# Fifteen-Strand Questions: Reading a Binder for a CheW-like ProteinThat title is wrong, so please discard it. The document starts here.

# What Does This CheW-like Target Want from a Binder?

The target is a putative CheW protein from Halanaerobiales.

Target sequence: MQVSTEEKDVNLEARKQFVIFQLGEEEYGVSITNSKEIIKPTKITNVPNTPDYVLGVINLRGQIVPVVDLRKRFNIKGADTDKQRIITVEVKGNLIGLMVDGVNEVVWFEESKIESAPEVDTDIKQEYIAGIGKIDERLIVLIDLEKLLFEDKEIEASI

Starting binder, 82 residues: QEIKDMRILYTDKEDPELAVGYFKFGEYYYNFAIRKNDKKISIKLTKYDKNGKKLAKKYYELDPNIKLNYEKIKKILQELVQ

Every structure and every effect on binding discussed here is computed from models, and none has been tested at the bench.

## Y29I + A33Y + G52N

Would Y29I + A33Y + G52N, made together on the starting design, help or hurt the interaction with the target? Hurt, by prediction, and the starting design remains the incumbent. In strand 3, the binder's Tyr29 hydrogen-bonds to the target's Glu13 and packs against Glu13 and Trp108. Ile29 keeps only Trp108. Nearby, Tyr33 gains packing on Asn104, and in a loop Asn52 gains a hydrogen bond to the backbone of Trp108. Isoleucine's side chain cannot hydrogen-bond, which may be part of the cost, but the whole pose shifts too, so no single mutation can be blamed.

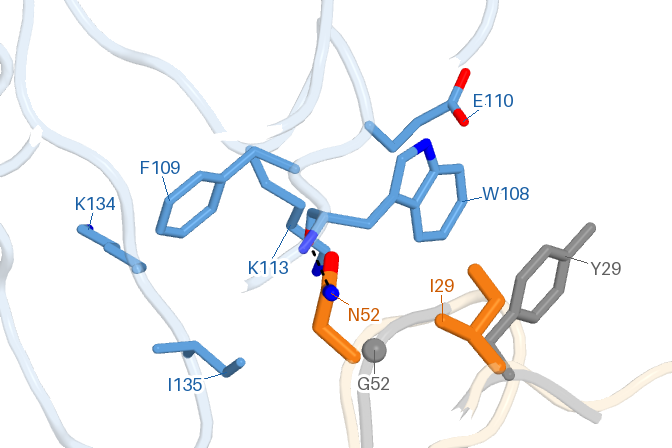
Y29I and G52N, with the old binder laid onto the new pose, near the target's Trp108, Glu110 and Ile135; old side chains are gray, new ones orange and target residues blue. Only one of the repeated predictions is pictured each time, with dashes for its possible hydrogen bonds; the text counts only contacts that most of the models share.

## L18Q + Y22W + K50F

State whether L18Q + Y22W + K50F is favourable or unfavourable for binding. Unfavourable, the models predict, so the incumbent stays. Leu18 and Tyr22 sit in strand 2. Leu18 packs on the target's Val103; Gln18 swaps that for hydrogen bonds to Arg85 and the backbone of Val103. Trp22 gains a hydrogen bond to Gln17 and packing on Glu13, but gives up Ala14 and Ile32. Residue 50, in a loop, makes only slight contact with Trp108 either way. The lost nonpolar contacts may outweigh the new polar ones, though the three mutations cannot be separated.

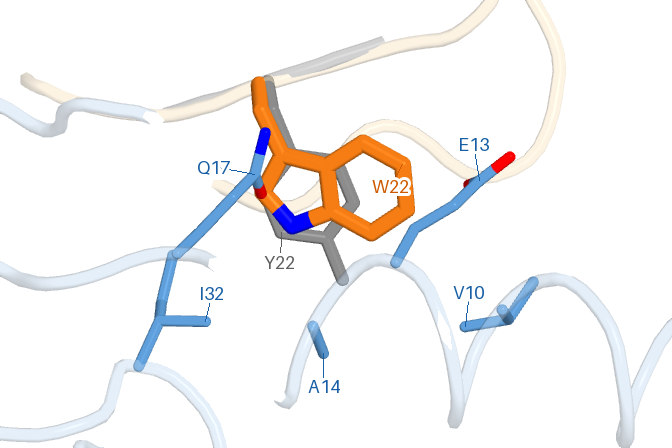
Y22W beside the target's Glu13, Ala14, Gln17 and Ile32.

## D5N + Y10M + T46I

Tell me if D5N + Y10M + T46I compromises binding. It doesn't; binding is predicted to be stronger, and this candidate becomes the new incumbent. Asp5, in a loop, has no steady partner on the target, while Asn5 packs on Val10. Met10, in strand 1, touches Ile38 as lightly as Tyr10 did, and residue 46, in strand 4, has no steady contact before or after. One plausible reason is charge: Asn5 removes a negative charge from a neighbourhood that includes the target's Glu6 and Asp9. Still, the gain belongs to the trio.

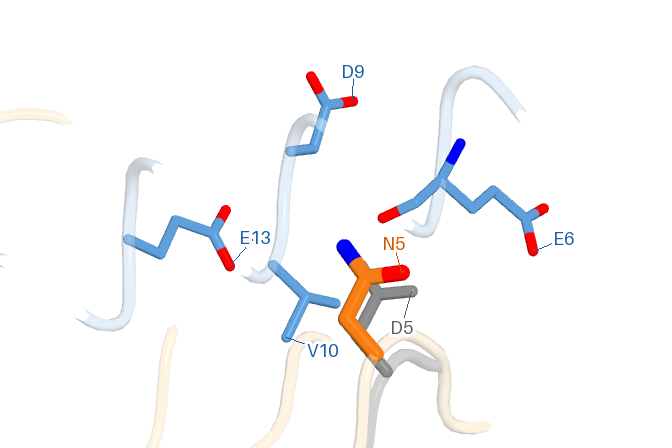
D5N beside the target's Glu6, Asp9, Val10 and Glu13.

## R7L

Estimate whether R7L improves, impairs or maintains binding. It likely impairs it, according to the prediction, and the incumbent holds. This mutation stands alone, so the result is its own. Arg7, in strand 1, hydrogen-bonds to the backbone of the target's Ile32 and Ser35 and also packs on Ile32. Leu7 keeps the packing and loses both hydrogen bonds, since its side chain has no polar group to make them. That loss probably matters here. The binder's Asn31 also moves its hydrogen bond from the backbone of Trp108 to that of Val106.

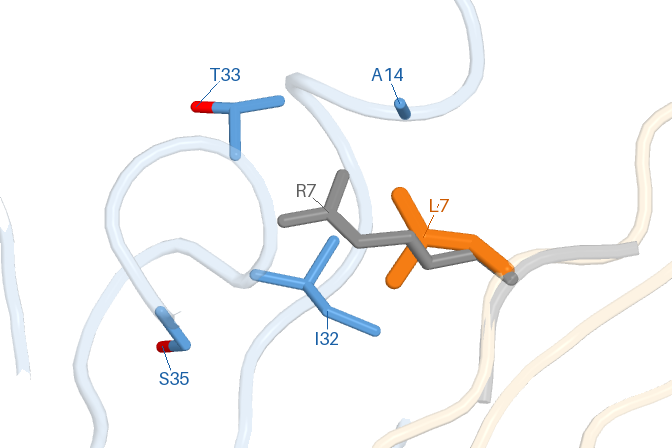
R7L beside the target's Ala14, Ile32, Thr33 and Ser35.

## E17S

Would E17S help or hurt the interaction with the target? Hurt, the prediction says, and the incumbent is unchanged. Glu17 lies in a binder loop, where it forms a salt bridge with the target's Arg85. Ser17 leaves only slight contact with Arg85 and its neighbour Lys40. Both target residues are positively charged and serine is neutral, so the missing charge is the likely reason.

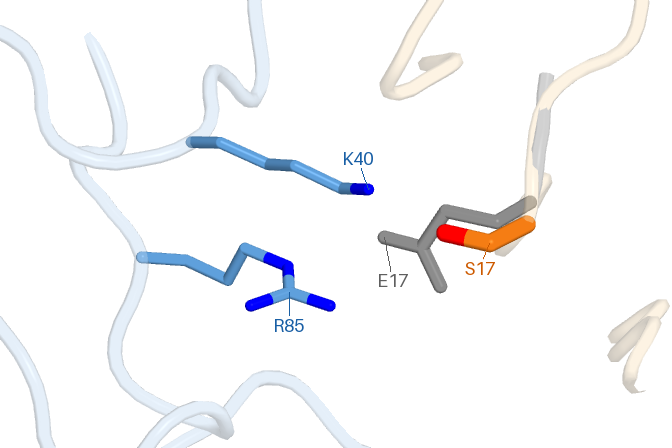
E17S beside the target's Lys40 and Arg85.

## E17D

State whether E17D is favourable or unfavourable for binding. Favourable, by prediction, and this candidate takes over as the incumbent. The negative charge stays, on a side chain one carbon shorter. In the incumbent, Glu17 pairs with Arg85 alone; Asp17 forms salt bridges with both Lys40 and Arg85. Engaging two positive residues instead of one is a reasonable explanation for the gain.

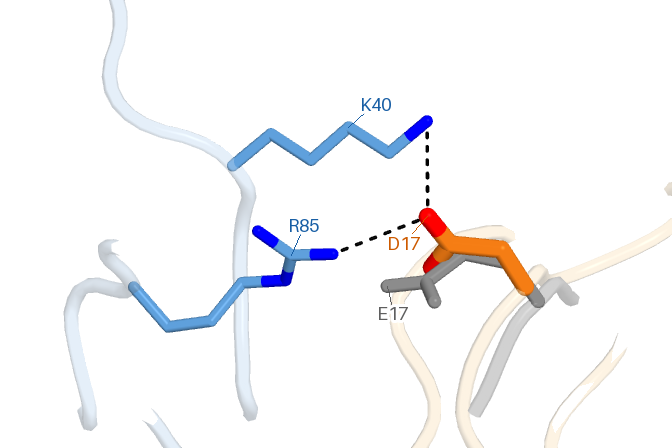
E17D beside the target's Lys40 and Arg85.

## L9Y + D17Y + L18V

Tell me if L9Y + D17Y + L18V compromises binding. Yes, and badly: binding is predicted to be far weaker, so the incumbent stays. Before the change, Leu9 in strand 1 packs on Ile32, Ser35, Lys36 and Ile38, Asp17 bridges Lys40 and Arg85, and Leu18 packs on Ile38 and Val103. Afterwards the model cannot place the binder reliably, so there are no new contacts worth reading. Tyr17 does lack the negative charge that pairs with Lys40 and Arg85, which may contribute, but the collapse cannot be pinned on one mutation.

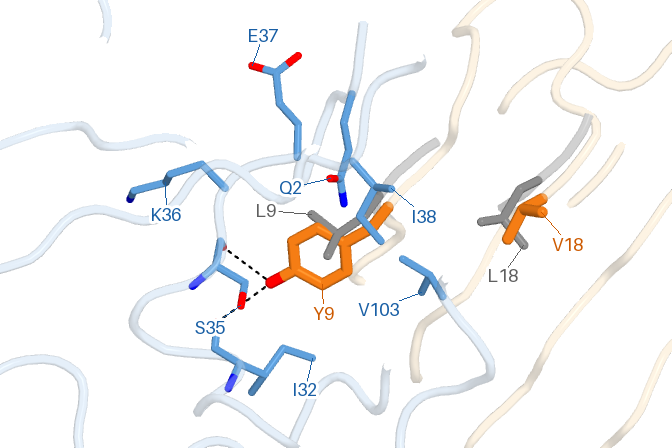
L9Y and L18V near the target's Ile32, Ser35, Lys36, Ile38 and Val103.

## L9M + Y29S + I46V

Estimate whether L9M + Y29S + I46V improves, impairs or maintains binding. It likely maintains it, the models suggest, and the incumbent is kept. Met9 still packs on Ile32, Ser35 and Ile38, trading Lys36 for Glu37. Ser29 keeps the hydrogen bond to Glu13 and the contact with Trp108, but no longer packs on Glu13. Val46 loses a faint touch on Glu105. Elsewhere, Arg7 loses its hydrogen bond to the backbone of Ile32. Methionine and leucine are both flexible and nonpolar, which may be why position 9 keeps most of its contacts.

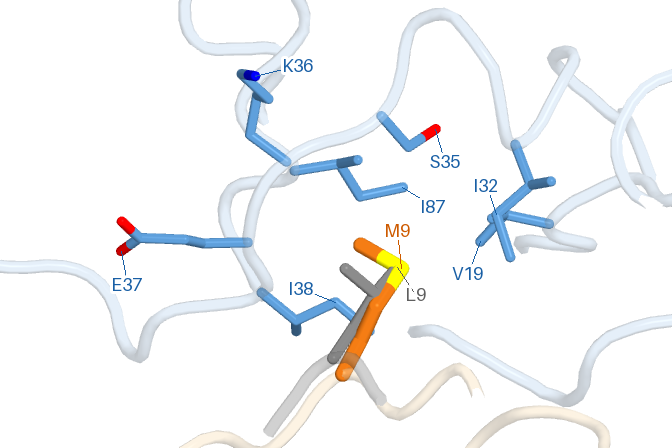
L9M beside the target's Ile32, Ser35, Lys36, Glu37 and Ile38.

## E71D

Would E71D help or hurt the interaction with the target? Neither, really: predicted binding is about the same, and the incumbent stays. Residue 71 is in the binder's helix, with no steady contact with the target before or after. The mutation also keeps the negative charge, so a flat result is what one would expect.

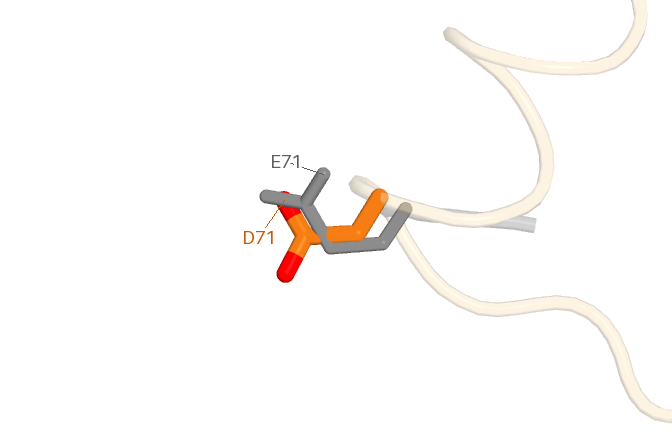
E71D in the binder's helix, with no target residue close enough to be drawn.

## N5L + D17E + R35M

State whether N5L + D17E + R35M is favourable or unfavourable for binding. Strongly unfavourable, by prediction, and the incumbent survives. Arg35, in strand 3, hydrogen-bonds to the backbone of Val103 and Asn104; Met35 makes no steady contact at all. Glu17 keeps the salt bridge with Lys40 but loses the one with Arg85, and Leu5 loses the light touch on Val10. Methionine cannot replace arginine's hydrogen bonds, which may account for much of the drop, though the candidate does not isolate it.

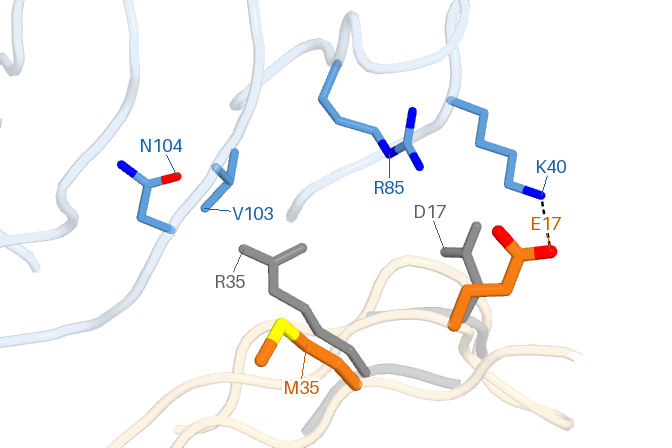
D17E and R35M near the target's Lys40, Arg85, Val103 and Asn104.

## D17G

Tell me if D17G compromises binding. Yes, severely, in the prediction, and the incumbent remains. Here the mutation is alone. Asp17's salt bridges with Lys40 and Arg85 both vanish, because glycine has no side chain to carry a charge. That is the likeliest root of the loss. Asn31 changes as well, giving up its hydrogen bonds to Gln17 and to the backbone of Trp108 and taking one to the backbone of Val106.

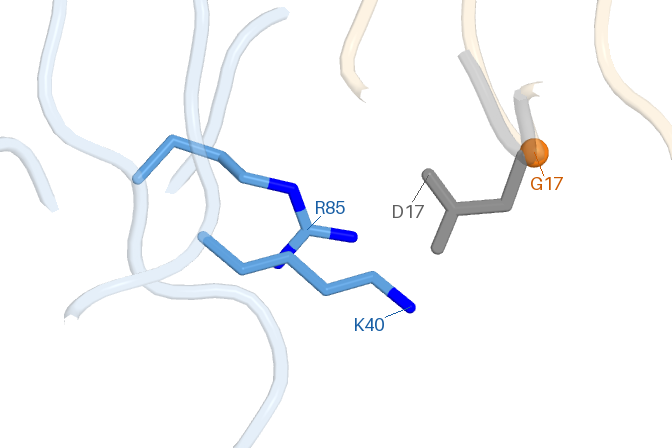
D17G beside the target's Lys40 and Arg85.

## M10L + K44R + I46N

Estimate whether M10L + K44R + I46N improves, impairs or maintains binding. It likely impairs it, and by a wide margin in the prediction; the incumbent stands. Lys44, in strand 4, forms a salt bridge with the target's Glu105, despite sitting near the like-charged Arg138. Arg44 has the same charge but only grazes Asn104 and Glu105. Leu10 and Asn46 touch the target as faintly as their predecessors. Asn31 again loses its hydrogen bonds to Gln17 and the backbone of Trp108. The lost salt bridge is a fair suspect, not a proven one.

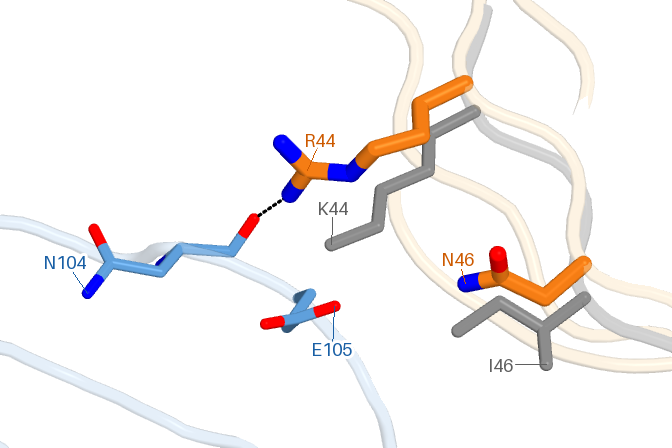
K44R and I46N beside the target's Asn104 and Glu105.

## K54I

Would K54I help or hurt the interaction with the target? Help, by prediction, and this candidate becomes the incumbent. Lys54 sits in a loop and, in the incumbent, only brushes the target's Asp136. Ile54 packs on the neighbouring Ile135 instead. A nonpolar side chain suits a nonpolar neighbour, and that contact probably outweighs a weakly used charge.

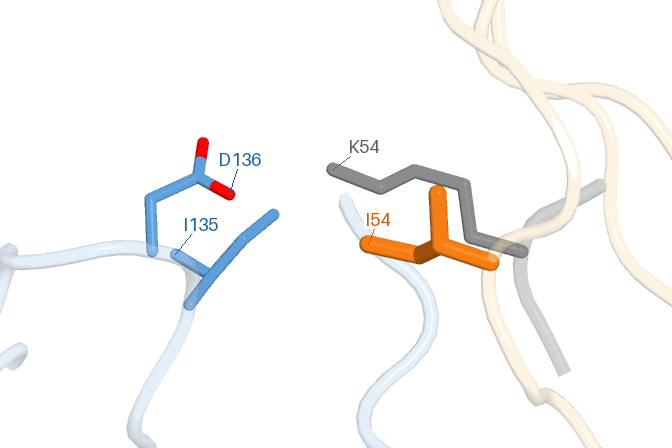
K54I beside the target's Ile135 and Asp136.

## V20L + D38K + K44R

State whether V20L + D38K + K44R is favourable or unfavourable for binding. Unfavourable, and heavily so in the prediction; the incumbent is retained. Val20, in strand 2, packs on Glu105 and Val106; the larger Leu20 trades Val106 for Ile38. Arg44 keeps the salt bridge with Glu105 this time, and loop residue 38 has no steady contact either way. Asn31 moves its hydrogen bond from the backbone of Trp108 to that of Val106, and Ala33 stops packing on Glu105. These contacts do not fully explain so large a drop.

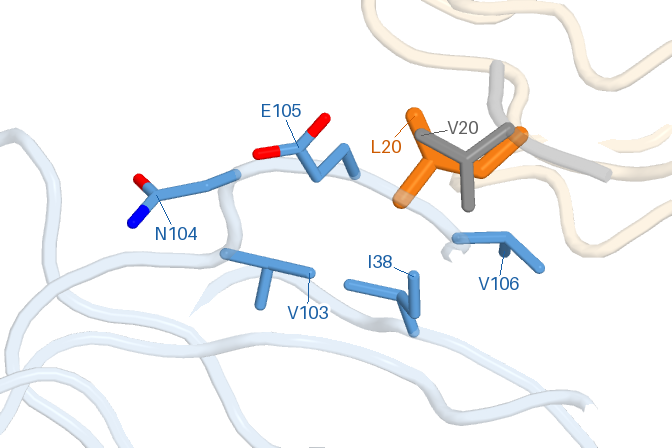
V20L near the target's Ile38, Val103, Glu105 and Val106.

## N51I

Tell me if N51I compromises binding. No, binding is predicted to be about the same, and the incumbent stays. Residue 51 is in a loop, and both asparagine and isoleucine only skim the target's Trp108 and Glu110. With so little contact to gain or lose, a neutral result is unsurprising.

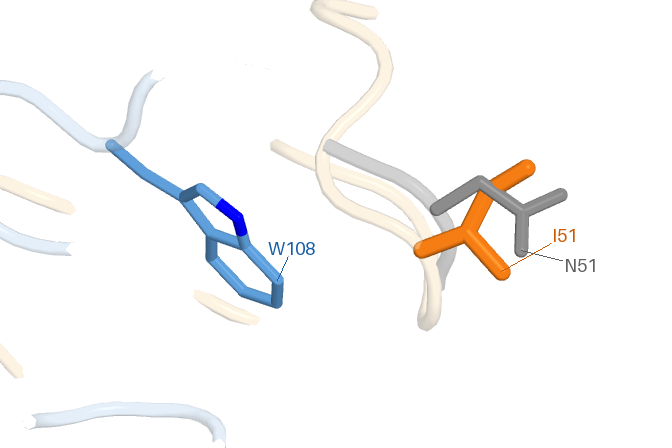
N51I beside the target's Trp108.

## The final design

Which candidate is best overall? The one carrying D5N + Y10M + E17D + T46I + K54I, predicted to bind far better than the starting design.

Final sequence: QEIKNMRILMTDKEDPDLAVGYFKFGEYYYNFAIRKNDKKISIKLIKYDKNGKILAKKYYELDPNIKLNYEKIKKILQELVQ

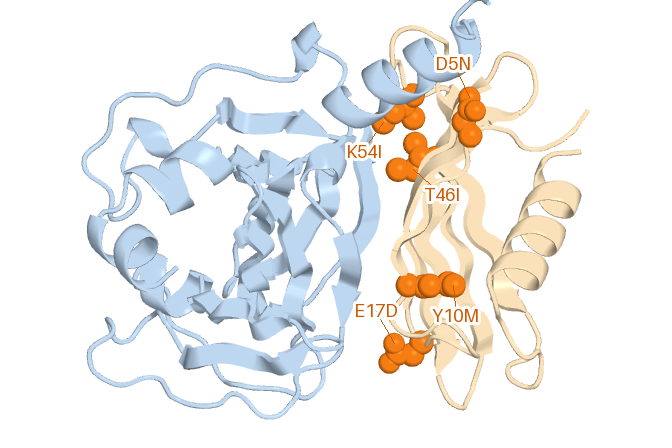
The whole final complex, with the target pale blue, the binder pale orange and the side chains that differ from the start shown as orange spheres.

## What does this target want from a binder?

The predictions favor a negative charge at position 17, facing the target's Lys40 and Arg85. Aspartate does better than glutamate, while serine and glycine, each tested alone, both lose. They also favor arginine at position 7, which reaches the backbone of Ile32 and Ser35, and a nonpolar side chain at position 54, against Ile135.

Other lessons are less certain, because the mutations came in groups. Arg35 looks worth keeping for its hydrogen bonds to backbone. Lys44 looks safer than arginine opposite Glu105, since both groups containing K44R fall far behind, one of them even with the salt bridge intact. Leu9, Leu18, Val20 and Tyr22 form a largely nonpolar strip. Methionine at 9 appears tolerable, but every group that alters 18, 20 or 22 does worse. Tyr29 is ambiguous: isoleucine appears in a losing group, serine in a neutral one.

What about Asn31, never mutated here? In several losing candidates its hydrogen bond leaves the backbone of Trp108, so that contact is worth watching, as a symptom if not a cause. Positions 51 and 71 seem free to vary, at least for the changes tried. What to avoid, then, is removing the charge at 17 or trading the backbone-binding arginines for nonpolar side chains.